# Antibody Fv designs against ribosomal silencing factor RsfS

The target is RsfS from Prevotellaceae: MEETKQLVDIITEGIQEKKGSGIVIADLRGIEGSIANYFVICQGSSPAQVEAIAESVSDFARKKAGEKPVNVAGLGNDQWVAIDYVDVLVHIFQPETRAFYDLENLWEDAPLTKIADID

The starting Fv, numbered sequentially along each chain: VH: EVKLVESGGGLVQPGGSLRLSCATSGFKINISEMAWVRQPPGKALEWLAFIEPEFQGETTDYSASVKGRFTISRDNSQSILYLQMNTLRAEDSATYYCARDPYRLYYYQYWGQGTLVTVSA VL: QVLMTQTPLSLPVSLGDQASISCRSSQSVLNEYGSSNLEWYLQKPGQSPKLLIYKASYRFSGVPDRFSGSGSGTDFTLKISRVEAEDLGVYYCFQNQQTPYTFGGGTKLEIK

The two are predicted to dock like this:
């Protein structure tokens, strides 16, 4: 529990390091049948930035939390990259793809935390 | 609530065709990997095909046993997954399930209850 | 095509026993991240399959902690520490490392 929340914080730092924006943390712990404890959802403005954010998240998670992903999907295309840390699922989108899939609204009752963008 | 309901099964002669439907609700089908899995009576599960999310171009792949005869497809606006089955054989007799992975994890977390196909002369 | 071999085919137990089911793949199912793309499903009589374990060892949400998965690469084990009546049914391993994806032949857990 506390390790998972520390991982979410470290992932957030990794996103911010590459100026990822629109960071939303969905708390799924109260949702029956959920696949993870948290979604961390963010965006990059280009394929290159999405990939840079994914690399930064992986680097921060490894160096600061000792965590490796069990899978990564979407690299290369970089419209939607998903990084699976088991208890935490990281979703990195380009803006149009994020708006289209709207993952934040899949569960009505999940608490959402918005992290302000940094310069 | 996520629901998947298969339909379109029935009795068909060898060489015939059927189209199975999987009606879905409670999720956006276009963001999910969807799959068909079958089970002949009293036998093991057999993975048949998947279709990837719309974002990934809806690419498909098939088991060798059905490639060239079966086609997976979906209608994202109506939230229906399909399996077109052509050139049916007796060994295609099975219960057919649809299954879903909503988050690119390739774990089939949601399954329908199945529809029975019987291929008999 | 990756062949998945399960043993035993039938596993009679008494309630409260430990059960152990083996799955062996003909090729490694490790992904590039060092995780094994190996899942365990339970199919109870008259029901559709349900996911129990993914990536060889992680329990899916809601799965009791008496279920544990272990192994890597080609050799995998599912253990049930104390079998309950609700655990009876057919267990399948499944690999999704390489298409076509393949199930094992199944192991029927039943009361002796």
């Amino acid at each position: 529990m506390e390790e998972t929340k520390q991982l979410v914080d470290i992932i957030t730092e990794g996103i911010q390091e590459k100026k990822g924006s629109g960071i939303v943390i969905a708390d799924l712990r109260g949702i029956e049948g959920s696949i993870a404890n948290y979604f961390v959802i963010c965006q990059g403005s280009s394929p290159a930035q999405v990939e840079a954010i994914a690399e930064s998240v992986s680097d921060f998670a490894r160096k600061k939390a000792g965590e490796k992903p069990v899978n990564v999907a979407g690299l290369g295309n970089d419209q939607w990259v998903a990084i699976d840390y088991v208890d935490v699922l990281v979703h990195i989108f380009q803006p149009e793809t994020r708006a289209f899939y709207d993952l934040e609204n899949l569960w009505e009752d999940a608490p959402l935390t918005k992290i302000a963008d940094i310069d | 609530e996520v629901k998947l309901v298969e339909s379109g099964g029935g009795l068909v002669q060898p060489g015939g065709s059927l189209r199975l439907s999987c009606a879905t609700s409670g999720f956006k089908i276009n963001i999910s990997e969807m799959a068909w899995v079958r089970q002949p009576p009293g036998k093991a599960l057999e993975w048949l095909a998947f279709i990837e999310p719309e974002f990934q171009g809806e690419t498909t792949d098939y088991s060798a046993s059905v490639k060239g005869r079966f086609t997976i497809s979906r209608d994202n606006s109506q939230s229906i997954l399909y399996l077109q089955m052509n050139t049916l054989r007796a060994e295609d007799s099975a219960t057919y399930y649809c299954a879903r992975d909503p988050y690119r994890l390739y774990y089939y977390q949601y399954w329908g209850q199945g529809t029975l196909v019987t291929v008999s002369a | 095509q990756v062949l998945m071999t399960q043993t035993p085919l039938s596993l009679p137990v008494s309630l409260g026993d430990q059960a152990s089911i083996s799955c062996r793949s003909s090729q490694s199912v490790l992904n590039e991240y060092g995780s094994s793309n190996l899942e365990w499903y339970l199919q109870k009589p008259g029901q559709s399959p349900k996911l129990l374990i993914y990536k060889a060892s992680y329990r899916f949400s809601g799965v009791p902690d008496r279920f544990s998965g272990s192994g890597s690469g080609t050799d995998f084990t599912l253990k049930i520490s104390r079998v309950e009546a609700e655990d009876l049914g057919v267990y399948y391993c499944f690999q999704n490392q390489q298409t076509p994806y393949t199930f094992g032949g199944g192991t029927k857990l039943e009361i002796k």

All structures and binding outcomes here are computed predictions, not assay measurements.

## Design 1: heavy-chain Asn30Asp, Phe55Leu and Gln56Glu

With heavy-chain asparagine 30 to aspartate, phenylalanine 55 to leucine and glutamine 56 to glutamate, predicted affinity rises. In CDR-H2, Leu55 keeps its predecessor's packing against target Trp80 and Tyr101, adds Gln79, and shifts its backbone hydrogen bond from Tyr101 to Asn77. Asp30 and Glu56 only graze the target. The leucine may fit better, but the credit cannot be divided. All three enter the working design.

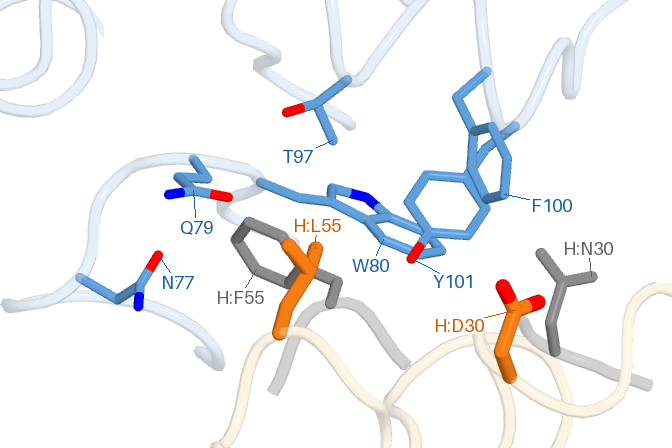
Heavy-chain Phe55Leu and Asn30Asp near target Asn77, Trp80, Phe100 and Tyr101, with old side chains gray, new ones orange and target residues blue. Dashes in these pictures mark polar contacts in a single prediction; the text goes by what most predictions agree on, which may be fewer bonds.

## Design 2: heavy-chain Tyr103Trp

Heavy-chain tyrosine 103 to tryptophan, in CDR-H3, leaves predicted binding about level. The tyrosine rests on target Trp107, while the larger ring also reaches Ile35, Phe39, Leu103 and Leu106. Wider hydrophobic contact brings no evident benefit, and the tyrosine stays.

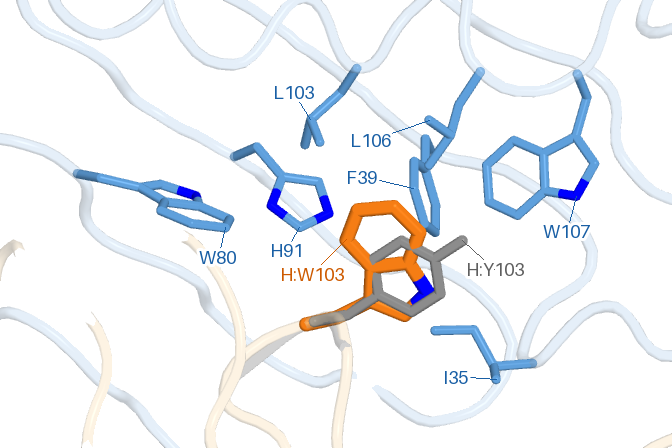
Heavy-chain Tyr103Trp with target Ile35, Phe39, Leu106 and Trp107.

## Design 3: light-chain Ser35Gln

Light-chain serine 35 to glutamine is predicted to weaken binding sharply. The CDR-L1 serine sits against target Val70. With glutamine the complex cannot be placed reliably, so crowding by the longer side chain is only a guess.

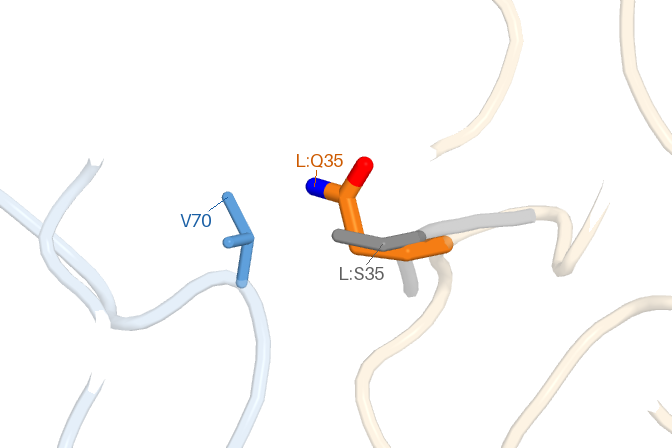
Light-chain Ser35Gln beside target Val70.

## Design 4: heavy-chain Arg104Leu and light-chain Tyr54His

Heavy-chain arginine 104 to leucine with light-chain tyrosine 54 to histidine is expected to give a stronger binder. Leu104 gives up the arginine's hydrogen bond to the target Trp80 backbone but packs against both Trp80 and Ala73, a nonpolar patch that plausibly suits it. Framework position 54 skims target Val86 before and after. Neither substitution is tested alone, and both are kept.

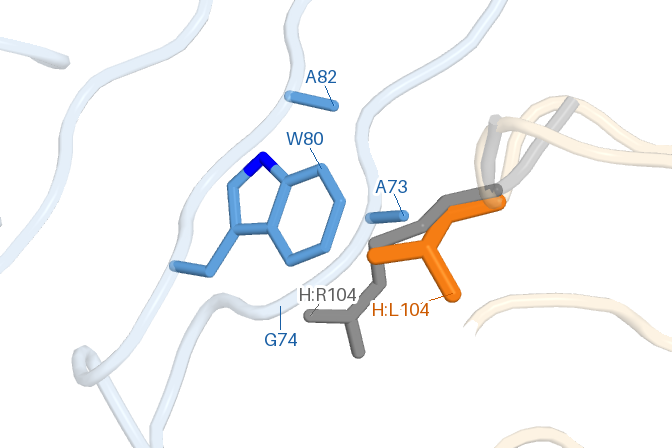
Heavy-chain Arg104Leu near target Ala73 and Trp80.

## Design 5: light-chain Ser35Tyr and Lys55Arg

Predicted affinity falls steeply with light-chain serine 35 to tyrosine and lysine 55 to arginine. Both positions still meet target Val70, while Tyr35 adds Lys68 and Arg55 forms a salt bridge with Asp84. These gains do not explain the loss, though design 3 casts suspicion on bulk at position 35.

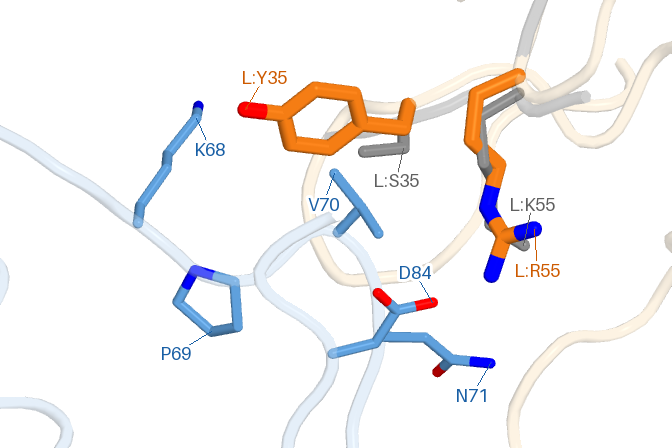
Light-chain Ser35Tyr and Lys55Arg with target Lys68, Val70 and Asp84.

## Design 6: light-chain Ser35Arg

Light-chain serine 35 to arginine makes predicted binding weaker. Arginine lies against target Val70 as serine does, so the contacts offer no explanation. Another larger replacement faring poorly suggests that space is limited here.

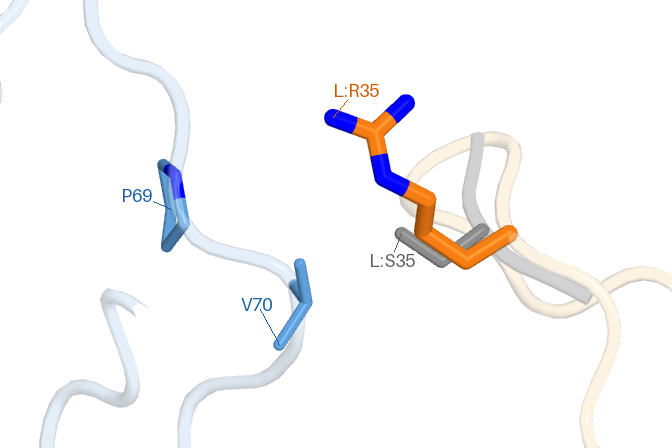
Light-chain Ser35Arg near target Pro69 and Val70.

## Design 7: heavy-chain Ile31Gly

Heavy-chain isoleucine 31 to glycine is predicted to strengthen binding. The CDR-H1 isoleucine packs against target Trp80 and Tyr101, which glycine hardly reaches. Meanwhile heavy-chain Tyr103 leaves target Ile35 and Phe39 for Ala73 and Trp80, hydrogen bonding to the Trp80 backbone. Removing a side chain may let the neighboring loop settle better. The working design takes the glycine.

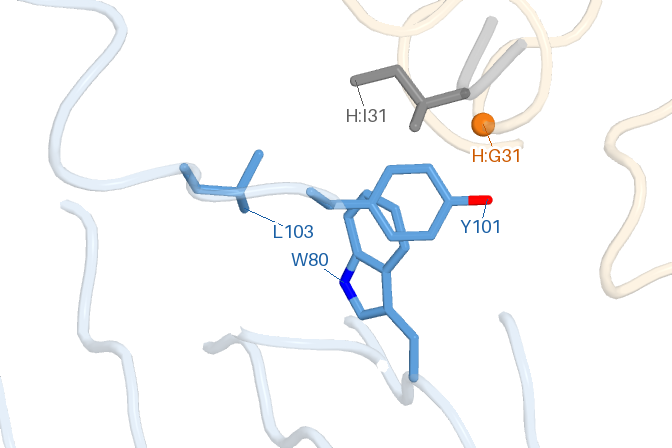
Heavy-chain Ile31Gly near target Trp80 and Tyr101.

## Design 8: heavy-chain Gln109Pro

Predicted affinity rises with heavy-chain glutamine 109 to proline. Both residues touch target Ile35, and heavy-chain Tyr110 now joins in. Proline's nonpolar ring suits an isoleucine partner and may also steady the end of CDR-H3. It is carried forward.

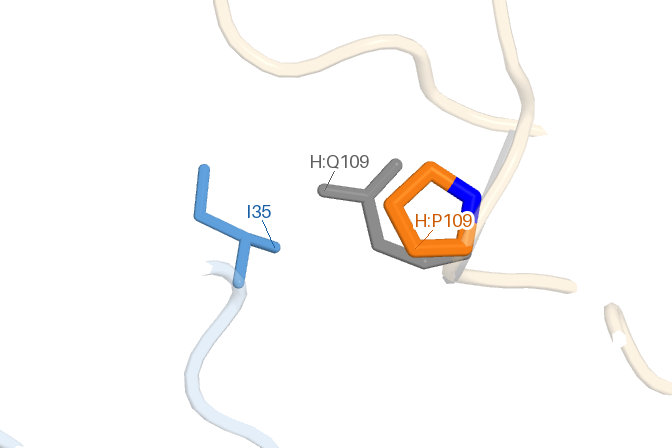
Heavy-chain Gln109Pro against target Ile35.

## Design 9: light-chain Phe60Ala

With light-chain phenylalanine 60 to alanine, predicted binding is essentially unchanged. The CDR-L2 ring's contact with target Ile35 disappears, perhaps cheaply because heavy-chain Pro109 and Tyr110 also cover that residue. The working design retains phenylalanine.

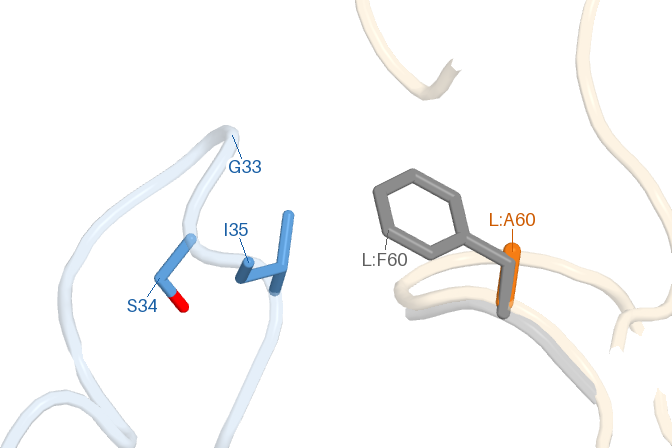
Light-chain Phe60Ala near target Gly33, Ser34 and Ile35.

## Design 10: heavy-chain Tyr103Phe

Heavy-chain tyrosine 103 to phenylalanine barely moves predicted affinity. The ring stays on target Trp80 and additionally meets Ile35, Phe39, His91 and Leu103. The hydroxyl appears dispensable, but removing it offers no advantage, so tyrosine remains.

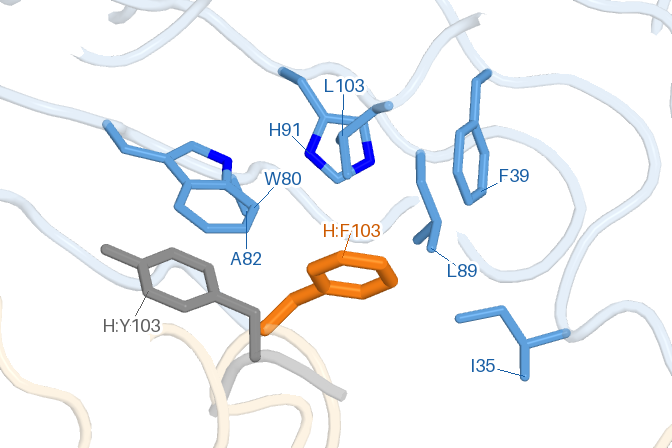
Heavy-chain Tyr103Phe among target Ile35, Phe39, Trp80 and His91.

## Design 11: heavy-chain Tyr103Gly

Heavy-chain tyrosine 103 to glycine is expected to yield a much weaker binder. Packing against target Trp80 vanishes, and glycine makes no lasting contact. Since tryptophan and phenylalanine are tolerated, a large ring probably fills important space here; glycine may also loosen the loop.

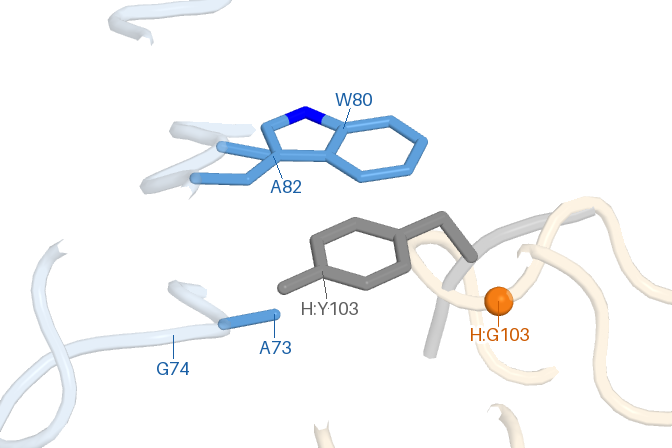
Heavy-chain Tyr103Gly near target Ala73, Trp80 and Ala82.

## Design 12: heavy-chain Asp30Ile

Predicted affinity holds steady with heavy-chain aspartate 30 to isoleucine. Either side chain lies against Phe100 and Tyr101 in a target helix, so the charge seems unimportant. Aspartate stays.

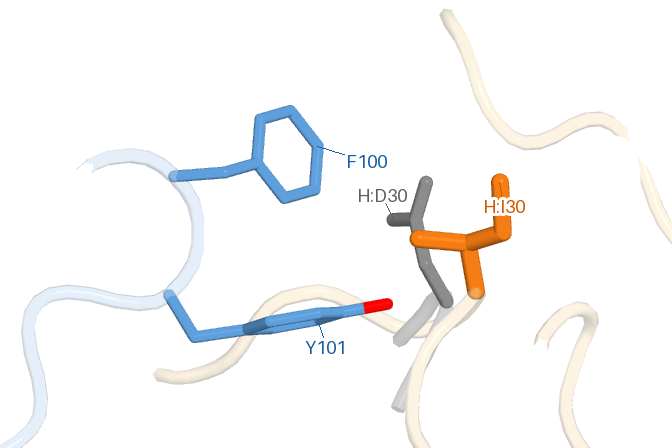
Heavy-chain Asp30Ile beside target Phe100 and Tyr101.

## Design 13: heavy-chain Leu104His, light-chain Tyr33Phe and Tyr58Phe

Combining heavy-chain leucine 104 to histidine with light-chain tyrosine 33 to phenylalanine and tyrosine 58 to phenylalanine weakens predicted binding. His104 preserves the backbone hydrogen bond to target Asn71 and the packing on Ala73. Phe33 adds target Val70 to Asn71 and Val72, whereas Phe58 loses Val70 and keeps Val86. These modest shifts identify no single cause.

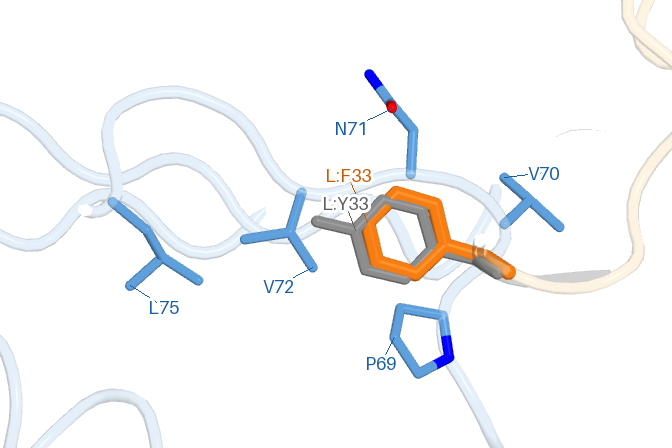
Light-chain Tyr33Phe with target Val70, Asn71 and Val72.

## Design 14: heavy-chain Tyr103Thr and light-chain Ser35Leu

Predicted binding is far weaker with heavy-chain tyrosine 103 to threonine and light-chain serine 35 to leucine. In the working design, the tyrosine covers target Trp80 and the serine hydrogen bonds to the Val70 backbone. The variant has no dependable modelled arrangement. Losing the ring or enlarging the serine could each contribute, judging from earlier single substitutions.

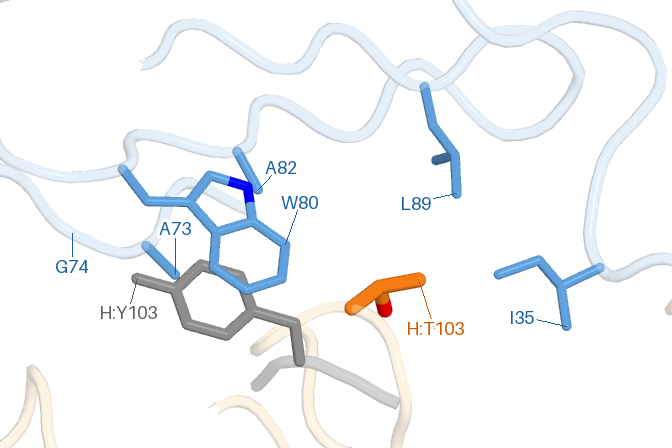
Heavy-chain Tyr103Thr near target Ala73, Trp80 and Ala82.

## Design 15: heavy-chain Asp30Met

Heavy-chain aspartate 30 to methionine makes little difference to predicted binding. Contact with target Phe100 and Tyr101 persists. As with isoleucine, a hydrophobic side chain earns nothing here, and aspartate is retained.

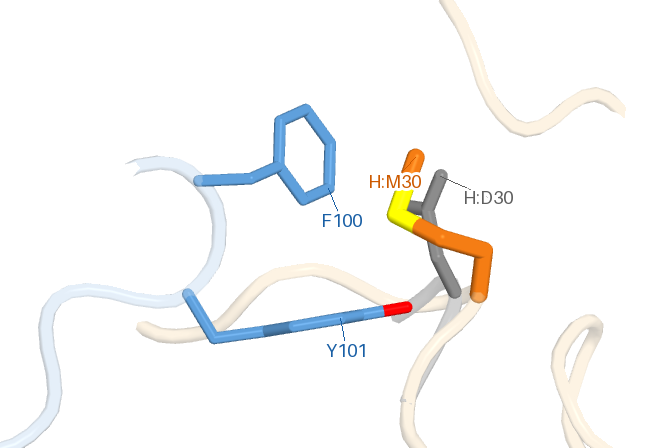
Heavy-chain Asp30Met beside target Phe100 and Tyr101.

## Design 16: heavy-chain Lys28Ile and Tyr107Val, light-chain Tyr58Phe

With heavy-chain lysine 28 to isoleucine and tyrosine 107 to valine, plus light-chain tyrosine 58 to phenylalanine, predicted affinity falls markedly. Ile28 keeps target Phe100 and Tyr101, and Phe58 keeps Val70 and Val86. Val107 loses the tyrosine's faint contact with target Ile35 and Asp84, while heavy-chain Leu104 and Tyr106 both let go of Asn71. Tyr107 may support the shape of CDR-H3, although its role is not isolated.

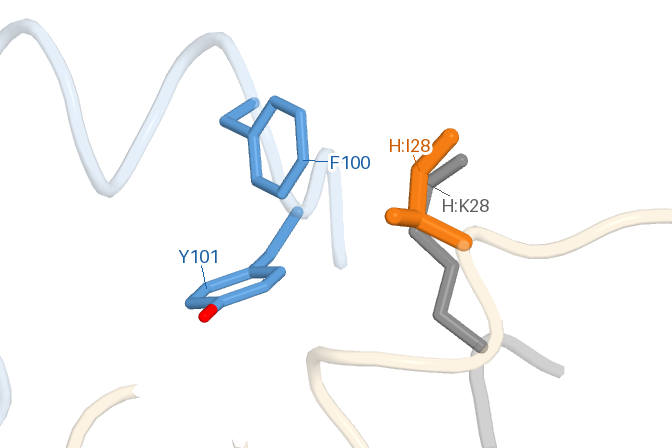
Heavy-chain Lys28Ile near target Phe100 and Tyr101.

## Design 17: heavy-chain Tyr103Lys and light-chain Tyr58Lys

Heavy-chain tyrosine 103 to lysine with light-chain tyrosine 58 to lysine is predicted to weaken binding. Lys103 stays on target Trp80, hydrogen bonds to its backbone and adds Ala73 and Ala82, but heavy-chain Leu104 loses Ala73. Lys58 keeps target Val86 and loses Val70. Placing charges on these nonpolar surfaces may be costly at either position.

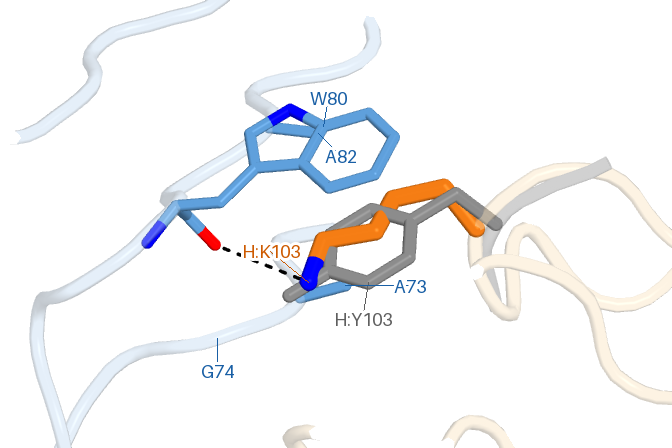
Heavy-chain Tyr103Lys with target Ala73, Trp80 and Ala82.

## The final design

The best overall is design 8, expected to be a far stronger binder than the starting Fv, with a confidently modelled interface. It carries heavy-chain Asp30, Gly31, Leu55, Glu56, Leu104 and Pro109, and light-chain His54.

Its sequence is: VH: EVKLVESGGGLVQPGGSLRLSCATSGFKIDGSEMAWVRQPPGKALEWLAFIEPELEGETTDYSASVKGRFTISRDNSQSILYLQMNTLRAEDSATYYCARDPYLLYYYPYWGQGTLVTVSA VL: QVLMTQTPLSLPVSLGDQASISCRSSQSVLNEYGSSNLEWYLQKPGQSPKLLIHKASYRFSGVPDRFSGSGSGTDFTLKISRVEAEDLGVYYCFQNQQTPYTFGGGTKLEIK

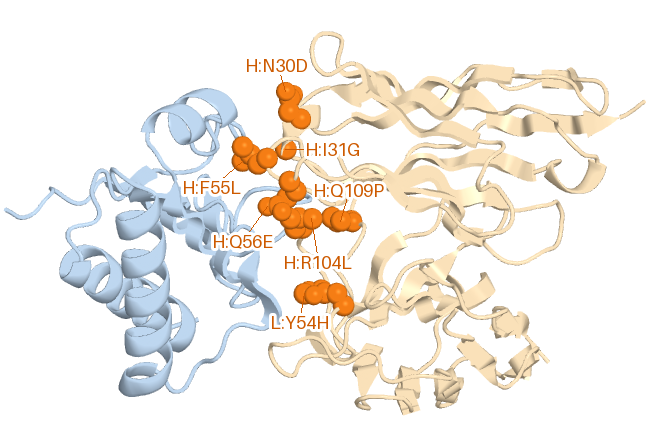
The final complex, with the target pale blue, the binder pale orange and side chains that differ from the start as orange spheres.

## What the predictions favor against RsfS

Around target Trp80 and Ala73, the predictions favor an aromatic ring at heavy-chain 103, with tyrosine, phenylalanine and tryptophan faring similarly, and glycine at heavy-chain 31, apparently to leave room. Leucines at heavy-chain 55 and 104 also serve this surface, though each arrives alongside other substitutions.

At target Val70, they favor a small serine at light-chain 35, able to hydrogen bond to the backbone. Light-chain Asn31, Tyr33, Lys55 and Tyr58 surround this stretch. The evidence for keeping the last three, like that for heavy-chain Tyr107, comes only from combined substitutions.

At target Ile35, proline is preferred to glutamine at heavy-chain 109, with heavy-chain Tyr110 packing alongside, while the ring at light-chain 60 appears optional. Heavy-chain 30, facing target Phe100 and Tyr101, accepts acidic or hydrophobic side chains.

The main things to avoid are enlarging light-chain 35, stripping the ring from heavy-chain 103, and assuming that extra contacts alone will raise predicted affinity.